Designing an antibody against a Micromonosporaceae ribonucleotide reductase

The target is ribonucleoside-diphosphate reductase from Micromonosporaceae, possibly a single domain of it: MAATEAVRRRVPRERVSQTRQFVIGGAEGTLTTGTQDDGQLGEIFLRIGKQGSTLSGLAEALSIVTSLALQYGTPLDLIAQHLQGTRFEPAGLTDDPEVPEVSSLLDYLGRRLAIDFPYRD

The starting antibody Fv, numbered sequentially along each chain, is: VH: EVKLVESGGGLVAPGGSLKLSCAASGFTFSRYGMSWVRQTPEKRLEWVAYIFYDGLTKYYPDTVKGRFTISRDNAKNTLYLQMSSLKSEDTAIYYCIRGRTLLQYWGQGTTLTVSS VL: DVLMTQTPLSLPVSLGDQASISCRSSQTVLFANGKYFLEWYLQKPGQSPKLLIYRNTTRASGVPDRFSGSGSGTDFTLKISRVEAEDLGVYYCFQANEKSMTFGGGTKLEIK

Structure prediction before any mutation:
């Protein structure tokens, strides 16, 4: 069998999902996660900022790219590692007691996903 | 377990300088902001410095601004507080603390006394 | 800077009494979604302060249900429904915002 061929694993039409509201440095948003039948993360929807804003557009683009990466088999822990430690506003205090302070929206995303979907062999 | 150990306190004359250190272990130091909080002899708790985990963003109250500098060395898991132009009102126990809200992890404190 | 004013400064009680400690901020500590960055700490003699309540109303892990936080706007209250000996010490309210952290002046809970 060909071992290098990229195969997309789409999330099922009926799936477990969770939507979390959050605030980072005064900016409100939501993170929705959708899972595969085996419980692995298969998609995200990150919404933040005013409709039509740069922040809102980048959050939407990030959601699409991250979901595609997950569905093509990129390990979540690798994605989360590259998101953490990025520095840009909105940043600072959050309303999430498990992630009380972050350096960016992406730092929040990486930390939150690592908590919700811990690495598995 | 999270562990924070302050050192460098002592007796200093007014106008003097002193540098405090805090050794951190039991967590990924480079991923957390850090604070210094002092407790005066009158038992008042006063925040004196905060540094974000990347070492770039720092905040101070007006009472110490321009006299105190917080810094960190993430490679050494160490937090610092450089104090200068010390005044008698700076006499306190200085605590190293992880974060700036949900303050669950405090060091044992190191004592600064500013006296003639 | 946000000022945090606690009253009373000293609160003598008998064991088993209800105790109530007030904290007033000079400006709102509302963070978002009806949530307040308002915390309560207890410091027992010879110890560092311990977190009791965060986000105004949420008890930290291991904190008995006789402790409760309430309030809104700029006025907040910590209540102890039945004071026990282990509750004696100094209570501090606390706020954090984007650029500052502020403790209240403290309330000493002590035996009459």
């Amino acid at each position: 069998m060909a071992a290098t061929e990229a195969v997309r694993r789409r999330v099922p039409r009926e799936r477990v999902s969770q939507t979390r509201q959050f605030v980072i440095g005064g900016a409100e948003g939501t993170l929705t996660t959708g899972t595969q039948d085996d419980g692995q993360l298969g998609e995200i929807f990150l919404r933040i900022g005013k409709q039509g804003s740069t922040l809102s557009g980048l959050a939407e683009a990030l959601s699409i790219v991250t979901s595609l990466a997950l569905q093509y088999g990129t390990p979540l822990d690798l994605i989360a590692q590259h998101l953490q430690g990025t520095r840009f506003e909105p940043a600072g205090l959050t309303d999430d007691p498990e992630v009380p302070e972050v350096s960016s929206l992406l730092d929040y995303l990486g930390r939150r996903l690592a908590i919700d979907f811990p690495y598995r062999d | 377990e999270v562990k924070l150990v302050e050192s460098g306190g002592g007796l200093v004359a007014p106008g003097g300088s002193l540098k405090l250190s805090c050794a951190a272990s039991g967590f990924t130091f480079s991923r957390y902001g850090m604070s210094w909080v002092r407790q005066t002899p009158e038992k008042r708790l006063e925040w004196v410095a905060y540094i974000f985990y990347d070492g770039l963003t720092k905040y101070y109250p007006d009472t110490v601004k321009g006299r105190f500098t917080i810094s960190r060395d993430n490679a050494k898991n160490t937090l610092y507080l450089q104090m200068s132009s010390l005044k008698s009102e700076d006499t306190a126990i200085y605590y190293c603390i992880r974060g700036r809200t949900l303050l669950q992890y405090w060091g044992q404190g190191t004592t600064l006394t500013v006296s003639s | 800077d946000v000022l945090m004013t606690q009253t009373p400064l000293s609160l003598p009680v008998s064991l088993g009494d209800q105790a109530s400690i007030s904290c007033r901020s000079s400006q709102t500590v509302l963070f978002a979604n009806g949530k307040y960055f308002l915390e309560w700490y207890l410091q027992k003699p010879g110890q560092s302060p311990k977190l009791l309540i965060y986000r105004n109303t949420t008890r930290a892990s291991g904190v008995p249900d006789r402790f409760s936080g309430s309030g809104s706007g700029t006025d907040f209250t910590l209540k102890i429904s039945r004071v026990e000996a282990e509750d004696l010490g100094v209570y501090y309210c606390f706020q954090a915002n984007e650029k500052s952290m502020t403790f209240g002046g403290g309330t000493k809970l002590e035996i009459k």

Every structure and binding outcome here comes from computational prediction rather than measurement.

What happens to binding with VH p.Asp54Ser/VL p.Phe37Leu? It likely falls sharply. In the starting design, VH Asp54 forms a salt bridge with the target's Arg87, and VL Phe37 rests against the target's Leu93. Serine has no charge and leucine offers less surface. Either could matter, but the variant has no reliable pose to inspect, and the starting design remains the current lead.

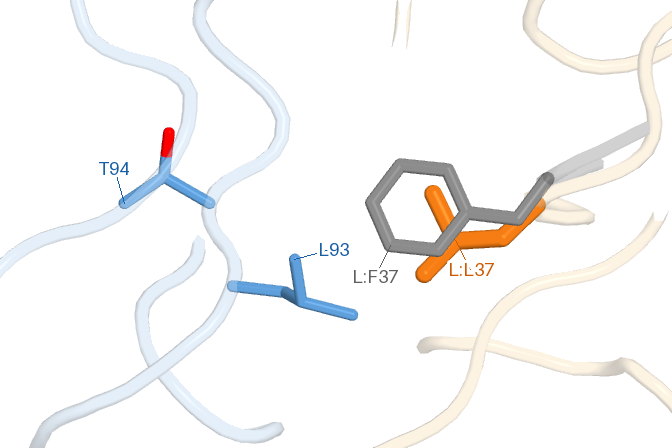
VL p.Phe37Leu beside target Leu93 and Thr94, with the old side chain gray, the new one orange and the target blue. Throughout, dashed lines are the polar contacts of just the one model drawn; a bond that most other predictions lack is treated as absent in the text.

Up, down or flat: binding after VH p.Arg100Gln/VL p.Asn97Tyr? Far down, the prediction says. VH Arg100 lies against target Leu93 and pairs with target Glu101, whereas VL Asn97 only grazes Leu93. Losing the charge pair is a plausible cause, though the bulky tyrosine could also interfere. No convincing complex emerges, and neither edit is kept.

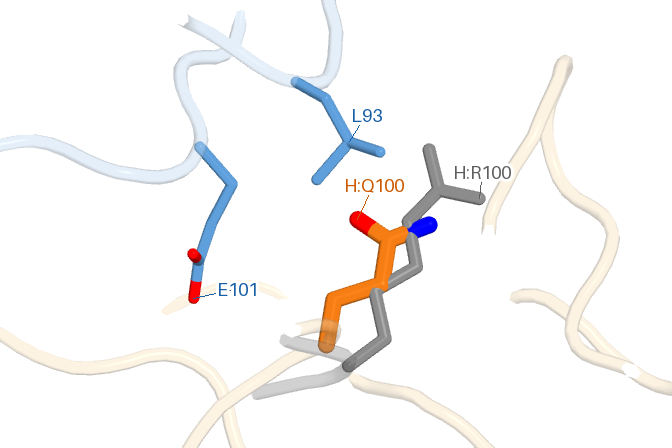
VH p.Arg100Gln with target Leu93 and Glu101.

What would you expect VL p.Tyr54Glu/p.Glu98Leu to do to binding, if anything? Probably weaken it. VL Tyr54, a framework residue, leans on target Pro97, and VL Glu98 brushes target Gly25 and Leu93. Neither replacement holds a steady contact. VL Lys35 also loses its salt bridge to target Asp95, and new contacts from VL Ala32 and Asn33 to target Gly26 and Glu28 apparently fail to compensate. The current lead stands.

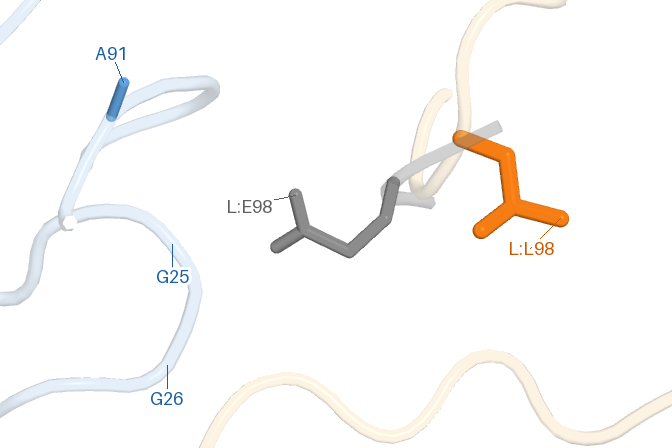
VL p.Glu98Leu near target Gly25, Gly26 and Ala91.

True or false: VH p.Tyr53Gly/p.Arg100Asp would cost the antibody some binding? True, and the predicted loss is large. VH Tyr53 touches target Gly85 and Arg111 and hydrogen-bonds to Ser103 and Asp107. Glycine removes that side chain entirely, while aspartate at VH 100 would face target Glu101 with a like charge. Both look costly, but the model cannot place this variant with confidence, and it is dropped.

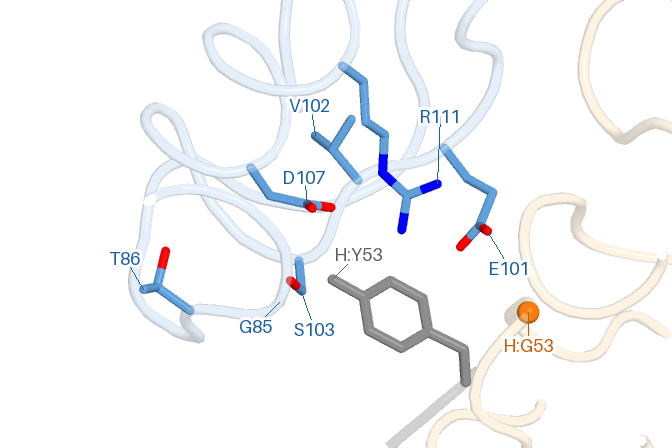
VH p.Tyr53Gly among target Gly85, Ser103, Asp107 and Arg111.

How does binding respond to VH p.Leu56Arg/VL p.Arg55Leu? It likely stays put. Like the leucine it replaces, VH Arg56 lies along target Arg87, though it brings a second positive charge close. VL Leu55 keeps the old arginine's contact with target Asp95 but cannot hydrogen-bond to the Thr94 backbone. VL Ala32 and Asn33 again reach target Gly26 and Glu28, perhaps offsetting these costs. The current lead is unchanged.

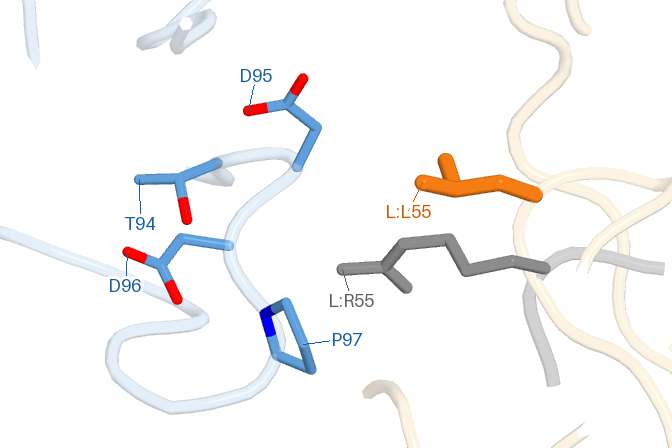
VL p.Arg55Leu alongside target Thr94, Asp95 and Pro97.

Does binding rise, fall or hold after VH p.Leu56Met/p.Leu102Met? It is predicted to hold. VH Met56 takes over the contact with target Arg87, and VH Met102 the one with target Pro97. Methionine is nonpolar and close to leucine in size, which probably explains the even trade. Neither edit is carried forward.

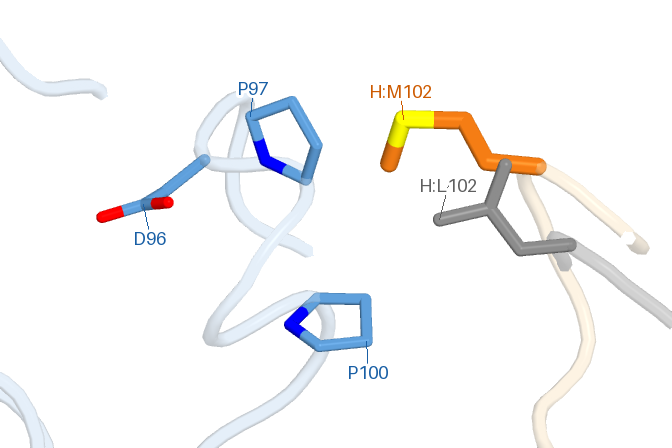
VH p.Leu102Met near target Pro97 and Pro100.

What effect would you expect from VH p.Phe52Arg/VL p.Asn97Ser? Probably much weaker binding. The ring of VH Phe52 covers target Glu101, Val102 and Ser103, while VL Asn97 hardly meets target Leu93. That makes the lost ring the likelier culprit, even though arginine might seem a good match for a nearby glutamate. There is no dependable pose to confirm this, and the pair is set aside.

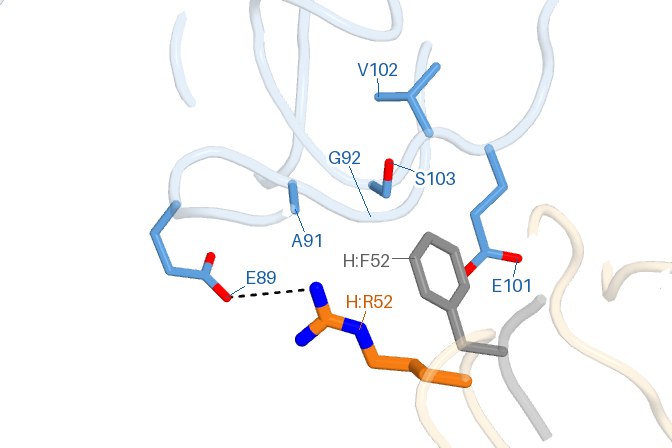
VH p.Phe52Arg by target Glu101, Val102 and Ser103.

True or false: VH p.Tyr50Val/p.Phe52Arg would give up some binding? True, a great deal of it in the prediction. VH Tyr50 both touches and hydrogen-bonds to target Glu101, and valine is short and has no polar group. The binding pose is again uncertain, so the current lead stays. Arginine at VH 52 has now fared badly with two different partners, which casts suspicion on it without isolating it.

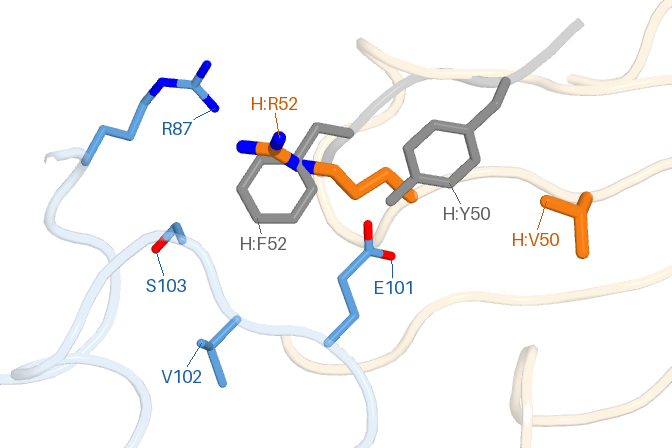
VH p.Tyr50Val/p.Phe52Arg with target Arg87, Glu101, Val102 and Ser103.

What happens to binding in the VL p.Phe31Tyr/p.Ala96Val variant? It likely goes up. VL Tyr31 preserves phenylalanine's contacts with target Val23, Leu93, Thr94 and Asp95, and adds hydrogen bonds to the backbone of Gly25, Gly26 and Leu93. A hydroxyl suits a loop where glycines leave the backbone accessible. VL Val96 fills in against target Leu93, which alanine scarcely reached, and VL Ala32 shifts from target Val23 to Gly26. Either edit could account for the gain, and both enter the current lead.

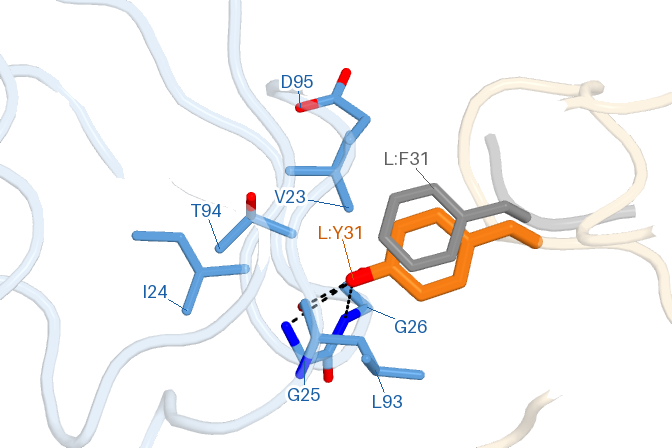
VL p.Phe31Tyr with target Val23, Gly25, Gly26, Leu93, Thr94 and Asp95.

Up, down or flat: binding after VH p.Arg31Asn/p.Thr57Asp? Up, by prediction. VH Asp57 turns threonine's hydrogen bond with target Arg87 into a salt bridge. VH Asn31 gives up arginine's hydrogen bond to target Gln84 but still bonds to Arg111, now without a positive charge of its own. Better charge matching at these target arginines may explain the gain. Elsewhere, VH Asp54 fits less closely against Arg87, and VL Arg55 gains a hydrogen bond to the target's Asp95 backbone. Both edits are carried forward.

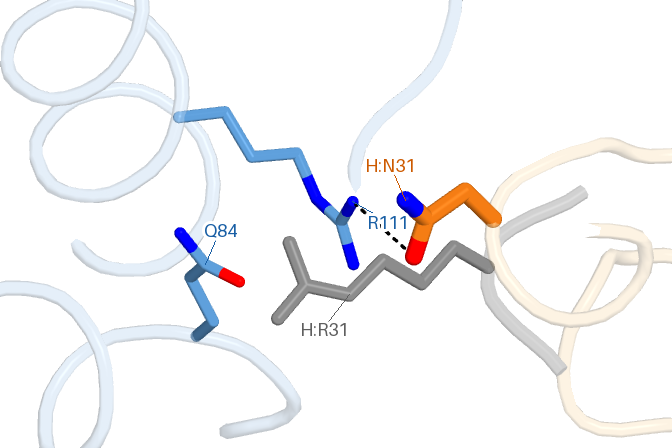
VH p.Arg31Asn beside target Gln84 and Arg111.

What would you expect VH p.Tyr50Phe/VL p.Asn33Asp to do to binding? Probably weaken it. VH Phe50 still touches target Glu101 but lacks the hydroxyl that bonded to it. VL Asn33 sits against target Glu28 in the current lead, and aspartate nearly loses that contact, perhaps through charge repulsion. Despite some new packing by the VL loop, VH Tyr53 loses its hydrogen bond to target Ser103, and VL Tyr31 those to Gly25 and Leu93. The edits are discarded.

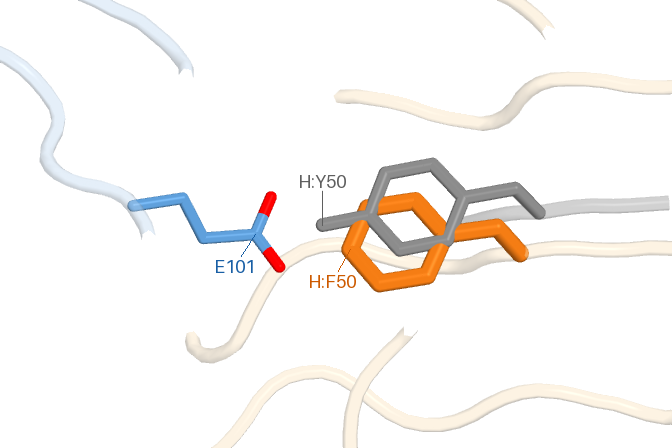
VH p.Tyr50Phe facing target Glu101.

True or false: VH p.Tyr50His/p.Tyr53Arg would sacrifice some binding? False; binding is predicted to improve. VH His50 makes less surface contact than tyrosine but retains the hydrogen bond to target Glu101, which valine and phenylalanine cannot offer. VH Arg53 trades tyrosine's hydrogen bonds to target Ser103, Asp107 and Arg111 for a salt bridge with Asp107. It still lies against Arg111, so the bridge may outweigh the repulsion there. VL Glu98 also settles onto target Leu93 and bonds to its backbone. This pair joins the current lead.

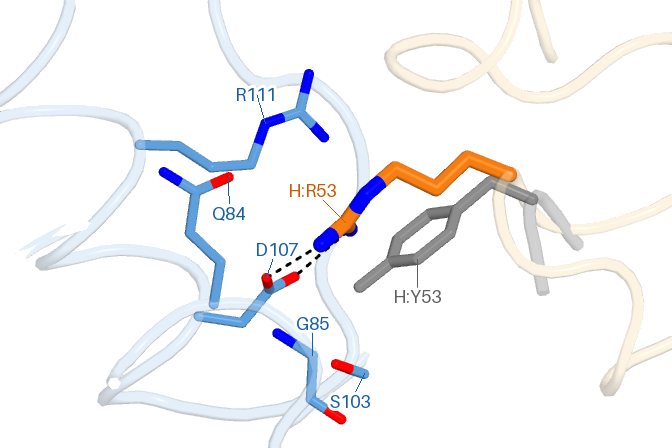
VH p.Tyr53Arg with target Ser103, Asp107 and Arg111.

Where does binding go with VH p.Phe52His/p.Leu102Tyr? Likely down. The smaller, more polar VH His52 touches target Glu101 but loses phenylalanine's reach to Val102 and Ser103. VH Tyr102 keeps leucine's contact with target Pro97, and VH His50 gains some packing against Glu101. Reduced coverage at VH 52 is the more evident explanation, consistent with the arginine variants. The current lead is retained.

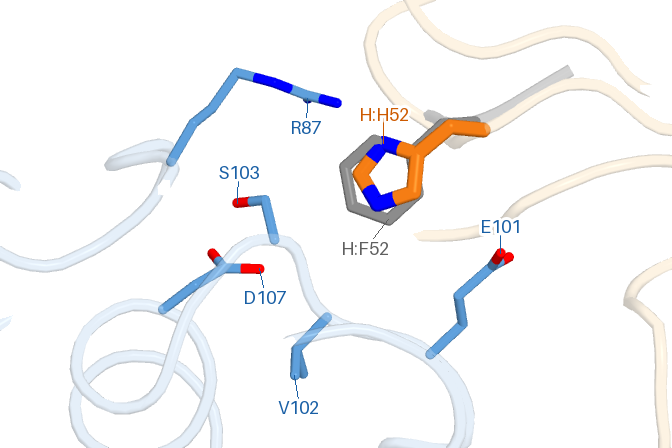
VH p.Phe52His near target Glu101, Val102 and Ser103.

Higher, lower or level: binding after VH p.Thr101Tyr/VL p.Tyr54Met? About level in the prediction. Where threonine just skimmed target Pro100, VH Tyr101 rests on Pro100 and Leu93 and hydrogen-bonds to the Thr94 backbone. VH His50 also packs closer to target Glu101. However, VL Met54 fails to hold tyrosine's contact with target Pro97, and VL Arg55 loses its bond to the Asp95 backbone. Gains and losses may cancel, and neither edit is adopted.

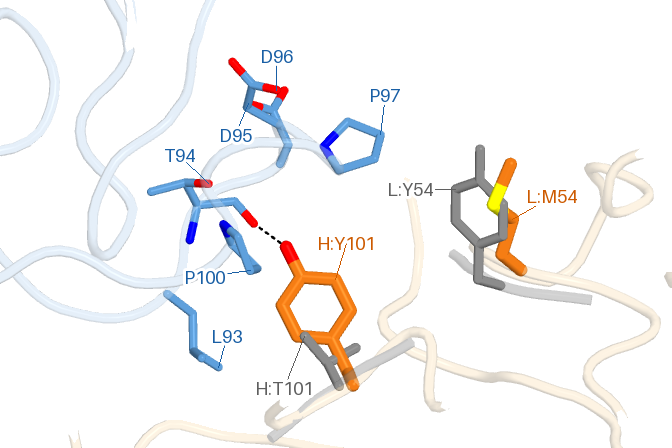
VH p.Thr101Tyr/VL p.Tyr54Met along target Leu93, Thr94, Asp95, Pro97 and Pro100.

The best design comes from round twelve and combines VH p.Arg31Asn/p.Tyr50His/p.Tyr53Arg/p.Thr57Asp with VL p.Phe31Tyr/p.Ala96Val. It is predicted to bind far better than the starting design, with a confidently modelled interface: VH: EVKLVESGGGLVAPGGSLKLSCAASGFTFSNYGMSWVRQTPEKRLEWVAHIFRDGLDKYYPDTVKGRFTISRDNAKNTLYLQMSSLKSEDTAIYYCIRGRTLLQYWGQGTTLTVSS VL: DVLMTQTPLSLPVSLGDQASISCRSSQTVLYANGKYFLEWYLQKPGQSPKLLIYRNTTRASGVPDRFSGSGSGTDFTLKISRVEAEDLGVYYCFQVNEKSMTFGGGTKLEIK

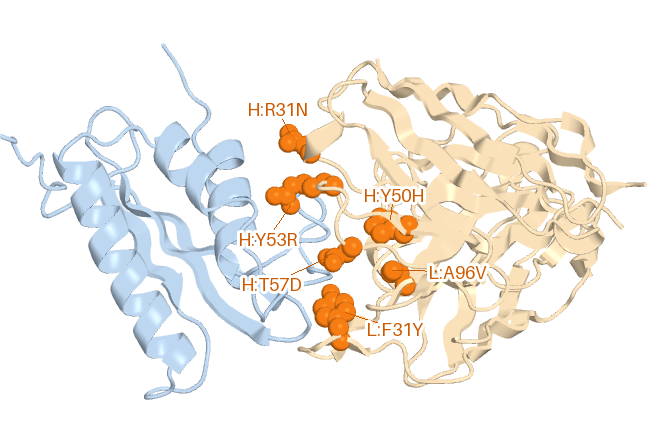
The final complex, with the target pale blue, the antibody pale orange and side chains that differ from the start as orange spheres.

So what does this target want? On the VH side, the predictions favor matched charges: aspartates at 54 and 57 for target Arg87, arginine at 100 for Glu101, and arginine at 53 for the helical Asp107, with a neutral asparagine at 31 beside Arg111. They also favor a hydrogen-bonding ring at VH 50 and phenylalanine at VH 52, spanning target Glu101 to Ser103.

Around target Leu93, they favor the nonpolar VL Phe37 and Val96, with VL Glu98 bonding to the backbone. VL Tyr31 covers target Val23 and Asp95, although its earlier backbone hydrogen bonds are absent from the final model. VL Tyr54 and VH Leu102 flank target Pro97, and both VH 102 and VH 56 appear to tolerate methionine.

The predictions argue against removing the charges at VH 54 and 100, stripping the side chain from VH 53, making VH 52 polar or charged, losing the hydrogen bond at VH 50, and placing an acid at VL 33 near target Glu28. Since every edit was tested with a partner, each of these preferences is an inference from pairs.